The target is a type II toxin-antitoxin system RelE/ParE family toxin from bacteria.

Target sequence: MKYKILRTDKAEEQLREIIFYIADDSGDIDIALGYLDKIETAINRLQEFPESGSVPRYSILKKQGYRVVIVERHLVFYKINEADKLVIIYAIVDGRREYRNLI

Starting antibody Fv, numbered sequentially along each chain: VH: QVQLQQSGPELVRPGVSVKISCKGSGHISKREINHWVRQSHVKSLEWIGVIHAHYRFLNYNQRFKGKATMTVDKSSSTAYLELARLTSEDSAIYYCSRRRSHDGVPFAYWGQGTTLTVSS VL: DIMLTQSPLSLPVSLGDQASISCRSSQGLLNSLGNNNLEWYLQKPGQSPKLLIYKASNLYSGVPDRFSGSGSGTDFILKISRVEAEDLGVYYCFQSRGLQLTFGGGTKLEIK

Here is the predicted structure of the unmutated complex.
Amino acid sequence: MKYKILRTDKAEEQLREIIFYIADDSGDIDIALGYLDKIETAINRLQEFPESGSVPRYSILKKQGYRVVIVERHLVFYKINEADKLVIIYAIVDGRREYRNLI
Amino acid sequence: QVQLQQSGPELVRPGVSVKISCKGSGHISKREINHWVRQSHVKSLEWIGVIHAHYRFLNYNQRFKGKATMTVDKSSSTAYLELARLTSEDSAIYYCSRRRSHDGVPFAYWGQGTTLTVSS
Amino acid sequence: DIMLTQSPLSLPVSLGDQASISCRSSQGLLNSLGNNNLEWYLQKPGQSPKLLIYKASNLYSGVPDRFSGSGSGTDFILKISRVEAEDLGVYYCFQSRGLQLTFGGGTKLEIK
Repeated sequence: MKYKILRTDKAEEQLREIIFYIADDSGDIDIALGYLDKIETAINRLQEFPESGSVPRYSILKKQGYRVVIVERHLVFYKINEADKLVIIYAIVDGRREYRNLI
Repeated sequence: QVQLQQSGPELVRPGVSVKISCKGSGHISKREINHWVRQSHVKSLEWIGVIHAHYRFLNYNQRFKGKATMTVDKSSSTAYLELARLTSEDSAIYYCSRRRSHDGVPFAYWGQGTTLTVSS
Repeated sequence: DIMLTQSPLSLPVSLGDQASISCRSSQGLLNSLGNNNLEWYLQKPGQSPKLLIYKASNLYSGVPDRFSGSGSGTDFILKISRVEAEDLGVYYCFQSRGLQLTFGGGTKLEIK
């Protein structure tokens, strides 16, 4: 059984900003694209294993139905729409920063 | 080995748009990245931008934001460069190039170039 | 933006001469892995550019060993130990450090 992956515009922009930051910080776009591949691979795995993510640390996010996939230092927040067989990516954020207002 | 075939030369009037194609001999893998570069008599080689079709990543040279639009059709292994509101300053040879992200060589494979002439 | 300044703009030579082409970057090109993201390309008349050197000093596959690259940080040199007729054309340095990629202005290697 495969779920369809959808991404919010906010999640897409957050991912672009992360990749741009890594490219600037490392001085190498190939390093940034390698990291992008790690994030994309983790997201694509949710097509077959939508419940494989962890429970969020904060209870408010847990109560809202979020699940999280951790990729190195970043958190991928998503929800499962079981009725429509959808996984919706809502945010991709740096786990070391205060991220509750970025979701 | 990737072989890149670009669309033929274009002669256009100022103010119009043009769309240049770059077709690869195989499917665009997730390891391949498309670059666009132009070459004019005045400024020589200028990098236009990069697009990674599989992950919807793209980045433009700031000078080409609003001028250039890059897209990729993965099913046909074709990259596109659309240029808008053309002026004589856009007359140049436009090259596509593909590289694999793990090779560390951004211009490993080049198309033959597409000559664009914007009449004055 | 990182500016690349090549010198000379034109380099007339006799066949068999040694040639040196300089590329100076406005910023350091070292990445987090310790590589200088500087490349050298040759464009022969009527052709697209072809890669010669990557990461400042690495010879690309199929490139003759009379070509060598050196330098680090901001100053880079391409050398040709003995110029052959097939080496004539325009040489470009290129940097790929970060998100705004740039070429040098070119150096034309031509017969005296």

All structures and binding outcomes here are computed, not measured.

## Design 1: heavy-chain 57

Changing heavy-chain phenylalanine 57 to isoleucine gives a far poorer predicted binder. In the starting design, our first template, the ring lies against target Ile19, Phe20, Ile29, Leu33 and Leu36. The variant cannot be placed reliably, perhaps because a shorter, branched side chain cannot span that hydrophobic patch.

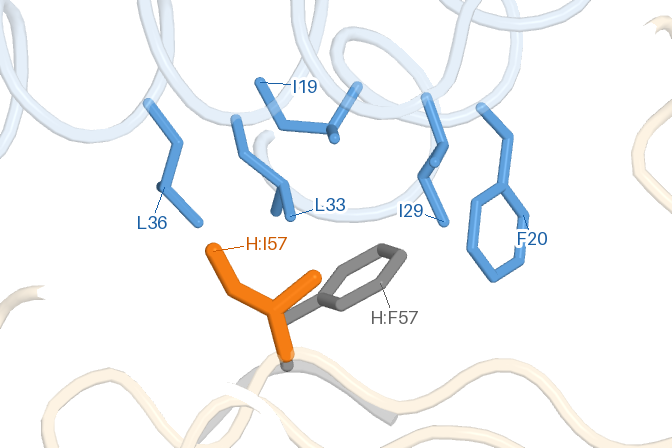
Heavy-chain phenylalanine 57 (gray) to isoleucine (orange), overlaid on the template's pose, with target Ile19, Phe20, Ile29, Leu33 and Leu36 (blue). In every panel, a dashed line is a polar contact in that particular model; the text counts only contacts that most of the models share.

## Design 2: heavy-chain 101, light-chain 33

With heavy-chain serine 101 to leucine and light-chain leucine 33 to glutamate, the design ranks higher and becomes the template. The serine only grazes target Asp30, whereas leucine reaches target Leu33. Light-chain 33 rests on target Ile31 either way. The added hydrophobic contact is a plausible cause, though neither edit is tested alone.

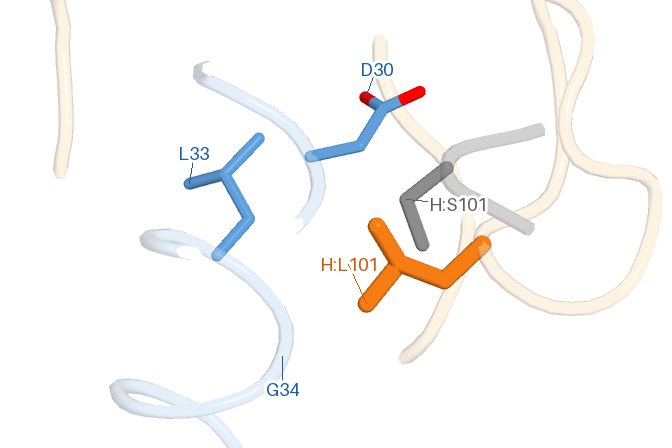
Heavy-chain serine 101 to leucine, with target Asp30, Leu33 and Gly34.

## Design 3: heavy-chain 57, light-chain 31

Heavy-chain phenylalanine 57 to isoleucine, paired with light-chain asparagine 31 to glycine, ranks far lower. No dependable pose emerges. Besides losing the ring, the binder gives up an amide that hydrogen-bonds to target Asp28 and touches Ile31.

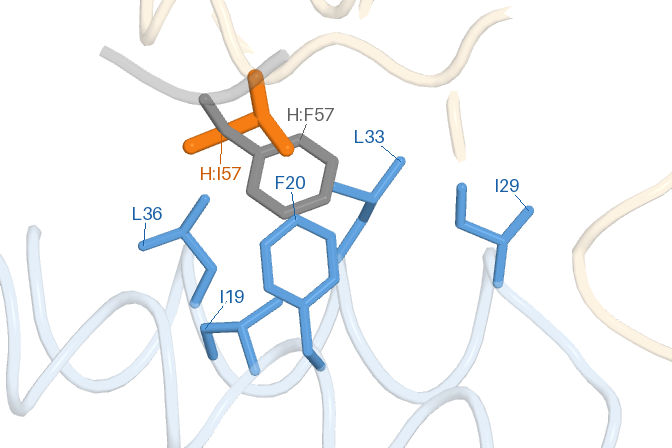
Heavy-chain phenylalanine 57 to isoleucine, with target Ile19, Phe20, Ile29 and Leu33.

## Design 4: heavy-chain 57

Heavy-chain phenylalanine 57 to leucine makes the design less likely to bind, by the model. Leucine keeps target Phe20 but loses Ile19, Ile29 and Leu33. Hydrophobicity alone seems insufficient without the ring's breadth.

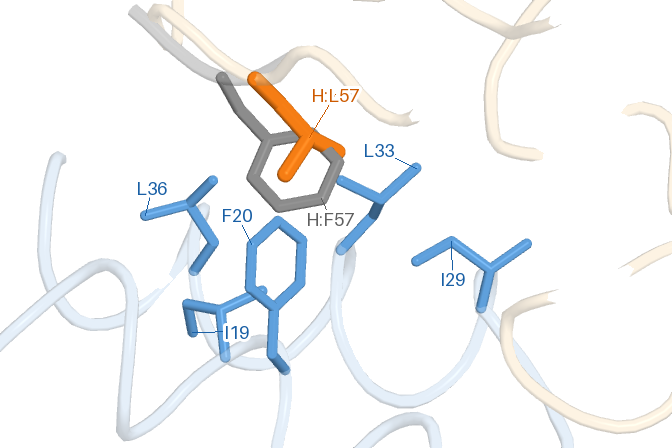
Heavy-chain phenylalanine 57 to leucine, with target Ile19, Phe20, Ile29 and Leu33.

## Design 5: heavy-chain 57, light-chain 96

Combining heavy-chain phenylalanine 57 to arginine with light-chain serine 96 to leucine ranks far worse. The pose is uncertain. Arginine would bring charge into the hydrophobic patch, and leucine might crowd target Gly27, Asp28 and Ile29, which the serine only brushes.

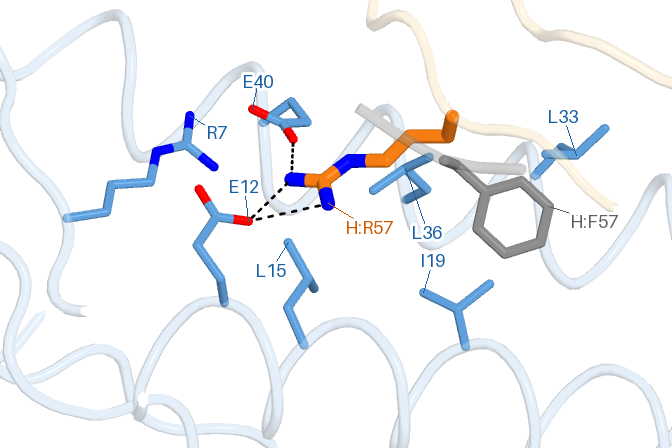
Heavy-chain phenylalanine 57 to arginine, with target residues including Ile19, Leu33 and Leu36.

## Design 6: heavy-chain 99, light-chain 33

Heavy-chain arginine 99 to leucine and light-chain glutamate 33 to aspartate yield a much poorer predicted binder. The arginine's salt bridge to target Asp30 disappears, and leucine finds no lasting partner. The aspartate still touches target Ile31 but sits near the like-charged Asp28. Either electrostatic change could be responsible.

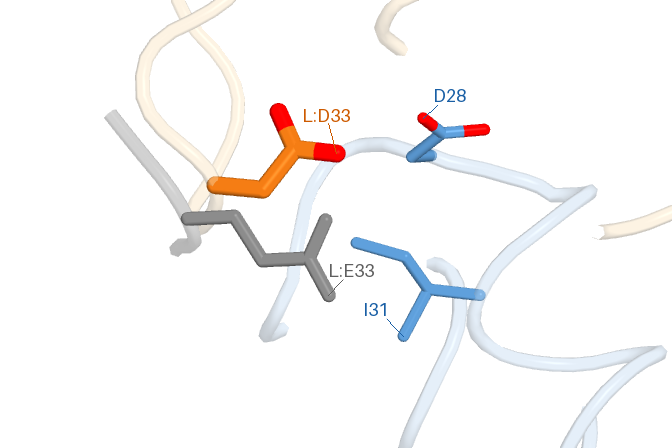
Light-chain glutamate 33 to aspartate, with target Asp28 and Ile31.

## Design 7: heavy-chain 101, light-chain 99

After heavy-chain leucine 101 to methionine and light-chain leucine 99 to tyrosine, the design ranks far lower. Methionine retains target Leu33, while tyrosine keeps target Ala23 and trades Ile29 for Phe20. Light-chain Gly98 loses its backbone hydrogen bond to target Gly27, so the bulky ring next door may be displacing the loop.

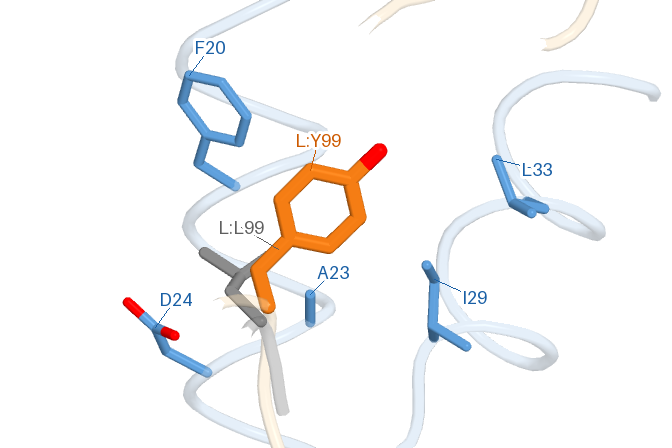
Light-chain leucine 99 to tyrosine, with target Phe20, Ala23 and Ile29.

## Design 8: heavy-chain 56, light-chain 99

Heavy-chain arginine 56 to glutamine with light-chain leucine 99 to aspartate ranks worse. Glutamine forfeits a salt bridge to target Glu12. Aspartate leaves target Ala23 and Ile29 and merely skims Phe20, a nonpolar surface that probably suits a carboxylate poorly.

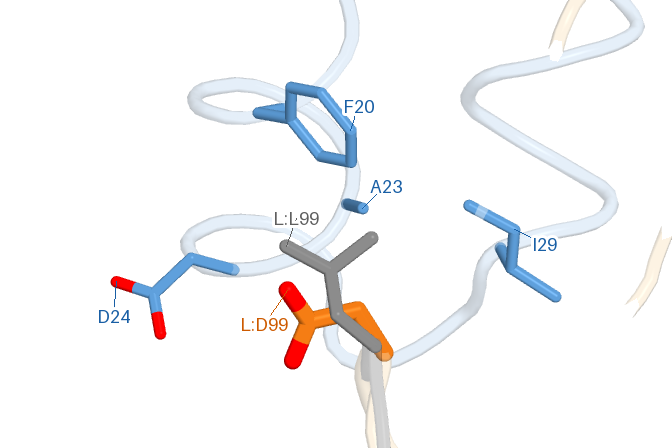
Light-chain leucine 99 to aspartate, with target Phe20, Ala23, Asp24 and Ile29.

## Design 9: heavy-chain 57, light-chain 99

Heavy-chain phenylalanine 57 to leucine plus light-chain leucine 99 to isoleucine is far less likely to bind, by the model. Heavy-chain Leu57 leaves the hydrophobic patch for target Arg16, and heavy-chain Tyr55 stops packing against target Asp37. The isoleucine loses target Ile29 and only grazes Ala23 and Asp24. The drop exceeds that of design 4, suggesting that even this conservative light-chain edit adds a cost.

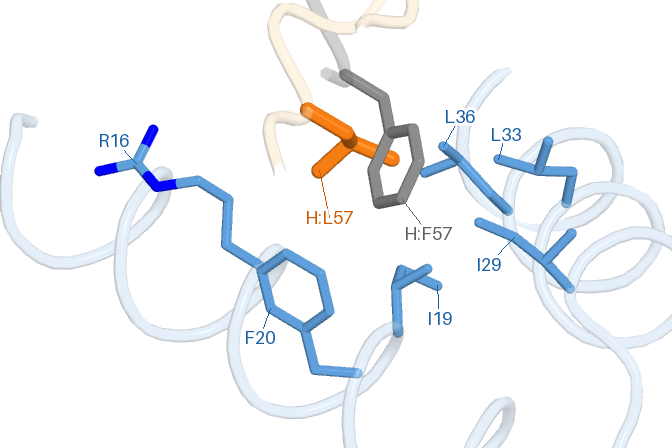
Heavy-chain phenylalanine 57 to leucine, with target Arg16, Ile19, Phe20 and Leu33.

## Design 10: heavy-chain 58

Heavy-chain leucine 58 to tyrosine produces a better predicted binder, which becomes the template. Leucine hardly reaches target Phe20, whereas tyrosine lies against target Arg16 and gains a hydrogen bond to it involving the backbone. Aromatic rings pair well with arginine, which may explain the gain.

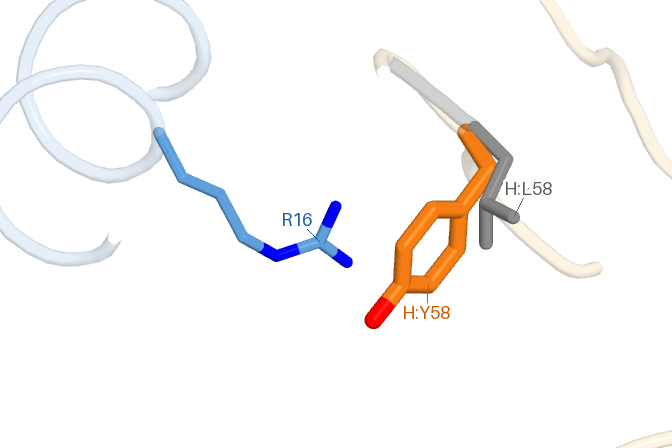
Heavy-chain leucine 58 to tyrosine, with target Arg16.

## Design 11: light-chain 97

Light-chain arginine 97 to phenylalanine ranks about level, so the template stays. Both side chains rest on target Gly27, a contact that apparently needs no charge.

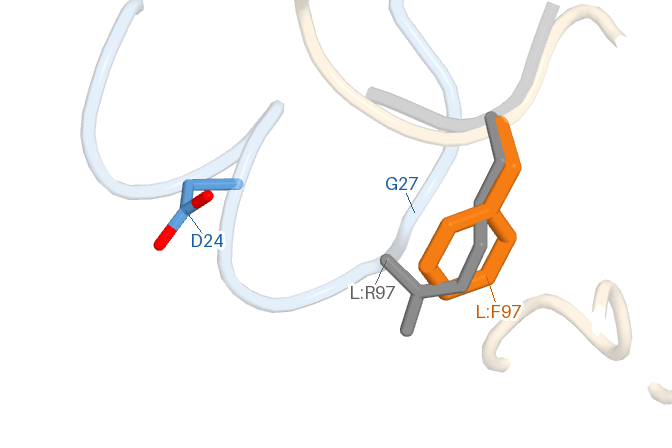
Light-chain arginine 97 to phenylalanine, with target Asp24 and Gly27.

## Design 12: heavy-chain 50, light-chain 99

With heavy-chain valine 50 to lysine and light-chain leucine 99 to glutamate, the design ranks far worse. It has no reliable pose. In the template, the valine brushes target Ile29 and the leucine covers Phe20 and Ala23, so both edits probably put charge against nonpolar surface.

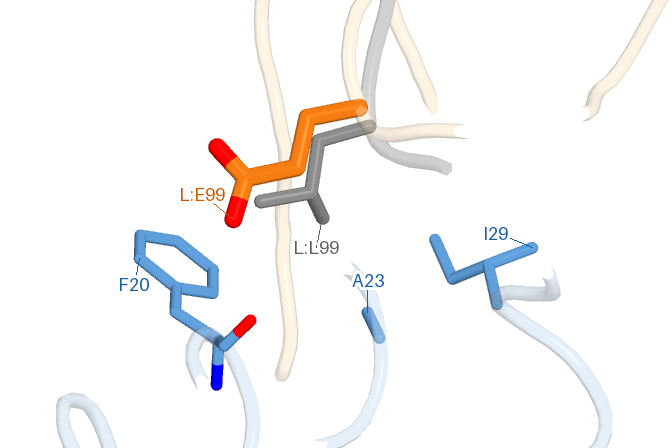
Light-chain leucine 99 to glutamate, overlaid on the template's pose, with target Phe20, Ala23 and Ile29.

## Design 13: heavy-chain 58, light-chain 33

Heavy-chain tyrosine 58 to tryptophan and light-chain glutamate 33 to tyrosine make a much poorer predicted binder. Both positions keep their contacts, with target Arg16 and Ile31 respectively, so these do not explain the fall. The backbone hydrogen bond between light-chain Gly98 and target Gly27 is lost, possibly reflecting a shifted fit.

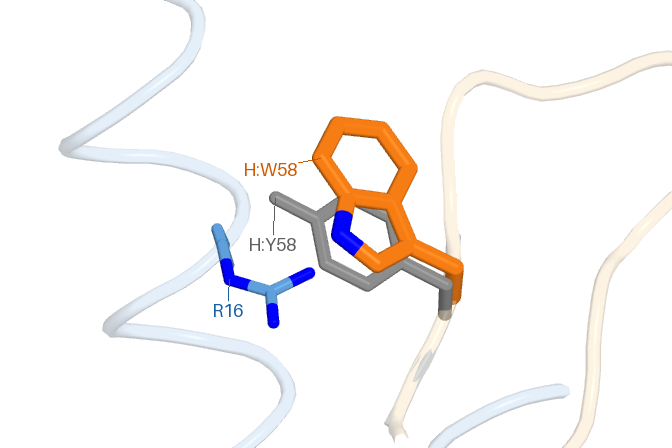
Heavy-chain tyrosine 58 to tryptophan, with target Arg16.

## Design 14: heavy-chain 50 and 104

The heavy-chain edits valine 50 to leucine and glycine 104 to alanine leave the ranking essentially unchanged and are not kept. Leucine packs more fully against target Ile29, but heavy-chain Phe57 loses that contact. The glycine's faint contact with target Asp30 also goes, as does the salt bridge from heavy-chain Arg56 to target Glu12. Gain and losses may cancel.

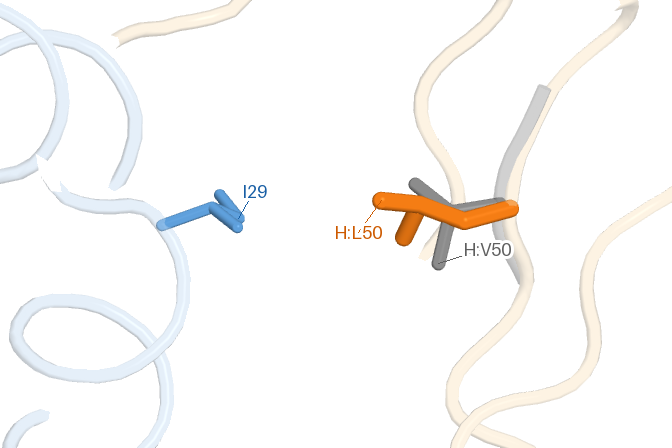
Heavy-chain valine 50 to leucine, with target Ile29.

## Design 15: heavy-chain 30

Heavy-chain lysine 30 to tyrosine ranks lower. Lysine just reaches target Asn44, and tyrosine holds no contact. The cost looks indirect: heavy-chain Phe57 loses target Leu36, while light-chain Asn37 and Gly98 lose hydrogen bonds to target Asp28 and Gly27 respectively.

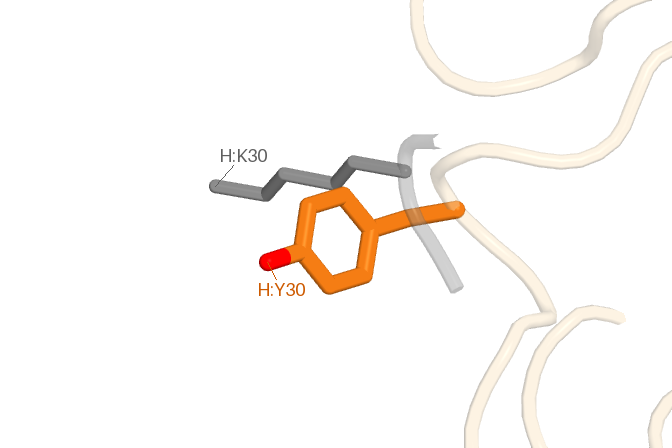
Heavy-chain lysine 30 to tyrosine, with the template overlaid on the new pose and no target residue close enough to draw.

## Design 16: heavy-chain 106 and 108

Heavy-chain proline 106 to leucine and alanine 108 to glutamate make the design more likely to bind, by the model, and it becomes the template. Neither position steadily touches the target, before or after. Elsewhere, heavy-chain Lys30 gains a salt bridge to target Asp37, and target Asp30 picks up packing from heavy-chain Leu101 and a backbone hydrogen bond with heavy-chain His102. The edits may act by reshaping CDR-H3.

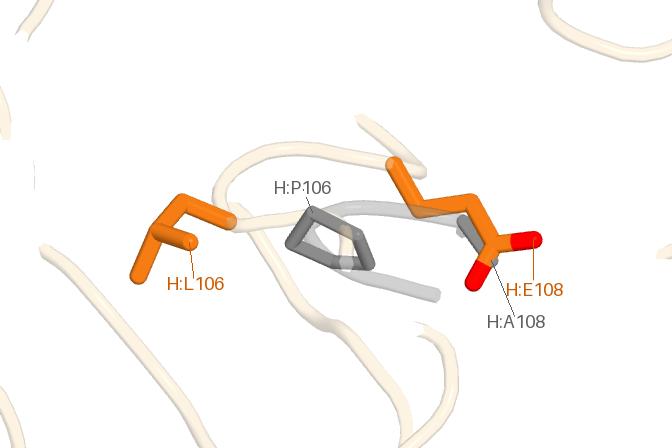
Heavy-chain proline 106 to leucine and alanine 108 to glutamate, with no target residue close enough to draw.

## Design 17: heavy-chain 30, light-chain 97

Heavy-chain lysine 30 to arginine with light-chain arginine 97 to phenylalanine ranks worse. The salt bridge to target Asp37 dwindles to a glancing contact. Light-chain 97 stays on target Gly27, though light-chain Asn31 comes off it. Since the phenylalanine is neutral on an earlier template, the heavy-chain edit is the likelier cause.

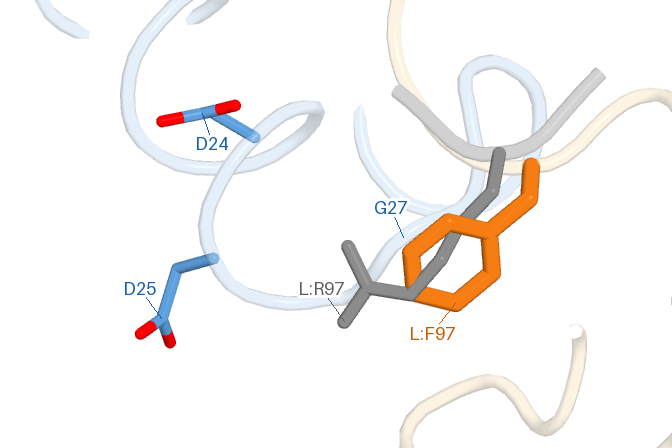
Light-chain arginine 97 to phenylalanine, with target Asp24, Asp25 and Gly27.

## What the target wants

Design 16 is the best overall, a far better predicted binder than the start. It carries heavy-chain Tyr58, Leu101, Leu106 and Glu108, and light-chain Glu33.

Final sequence: VH: QVQLQQSGPELVRPGVSVKISCKGSGHISKREINHWVRQSHVKSLEWIGVIHAHYRFYNYNQRFKGKATMTVDKSSSTAYLELARLTSEDSAIYYCSRRRLHDGVLFEYWGQGTTLTVSS VL: DIMLTQSPLSLPVSLGDQASISCRSSQGLLNSEGNNNLEWYLQKPGQSPKLLIYKASNLYSGVPDRFSGSGSGTDFILKISRVEAEDLGVYYCFQSRGLQLTFGGGTKLEIK

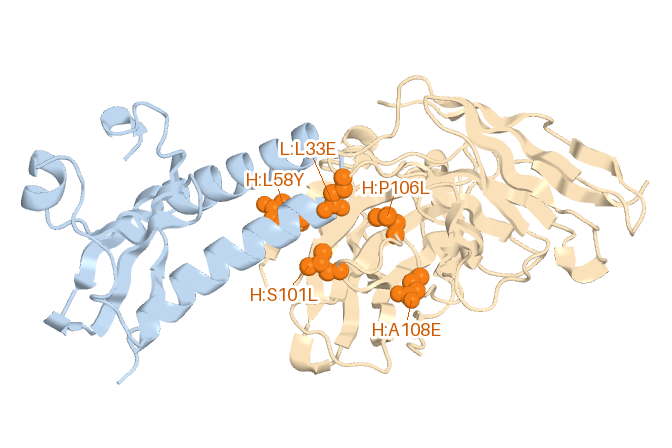
The final complex, with the target pale blue, the binder pale orange and side chains that differ from the start as orange spheres.

The predictions favor a hydrophobic center. Heavy-chain 57 needs the breadth of phenylalanine to cover target Ile19, Phe20, Ile29 and Leu33. Around it, heavy-chain Ile33 and Leu101 meet target Leu33, and light-chain Leu99 covers target Phe20 and Ala23. Heavy-chain tyrosines extend the contact, Tyr55 to target Leu36, Asp37 and Glu40, and Tyr58 to target Arg16.

At the acidic rim, the favored design pairs heavy-chain Arg99 with target Asp30, heavy-chain Lys30 with target Asp37, and light-chain Lys55 with target Asp28. The small polar light-chain residues Asn31, Ser32 and Asn37 hydrogen-bond to the target from Ser26 to Asp28. CDR-H3 positions outside the interface are also worth varying.

The predictions argue against shrinking heavy-chain Phe57 or replacing heavy-chain Lys30. Less directly, since the evidence comes from paired edits, they disfavor charge against the hydrophobic patch, lost salt bridges and substitutes for light-chain Leu99.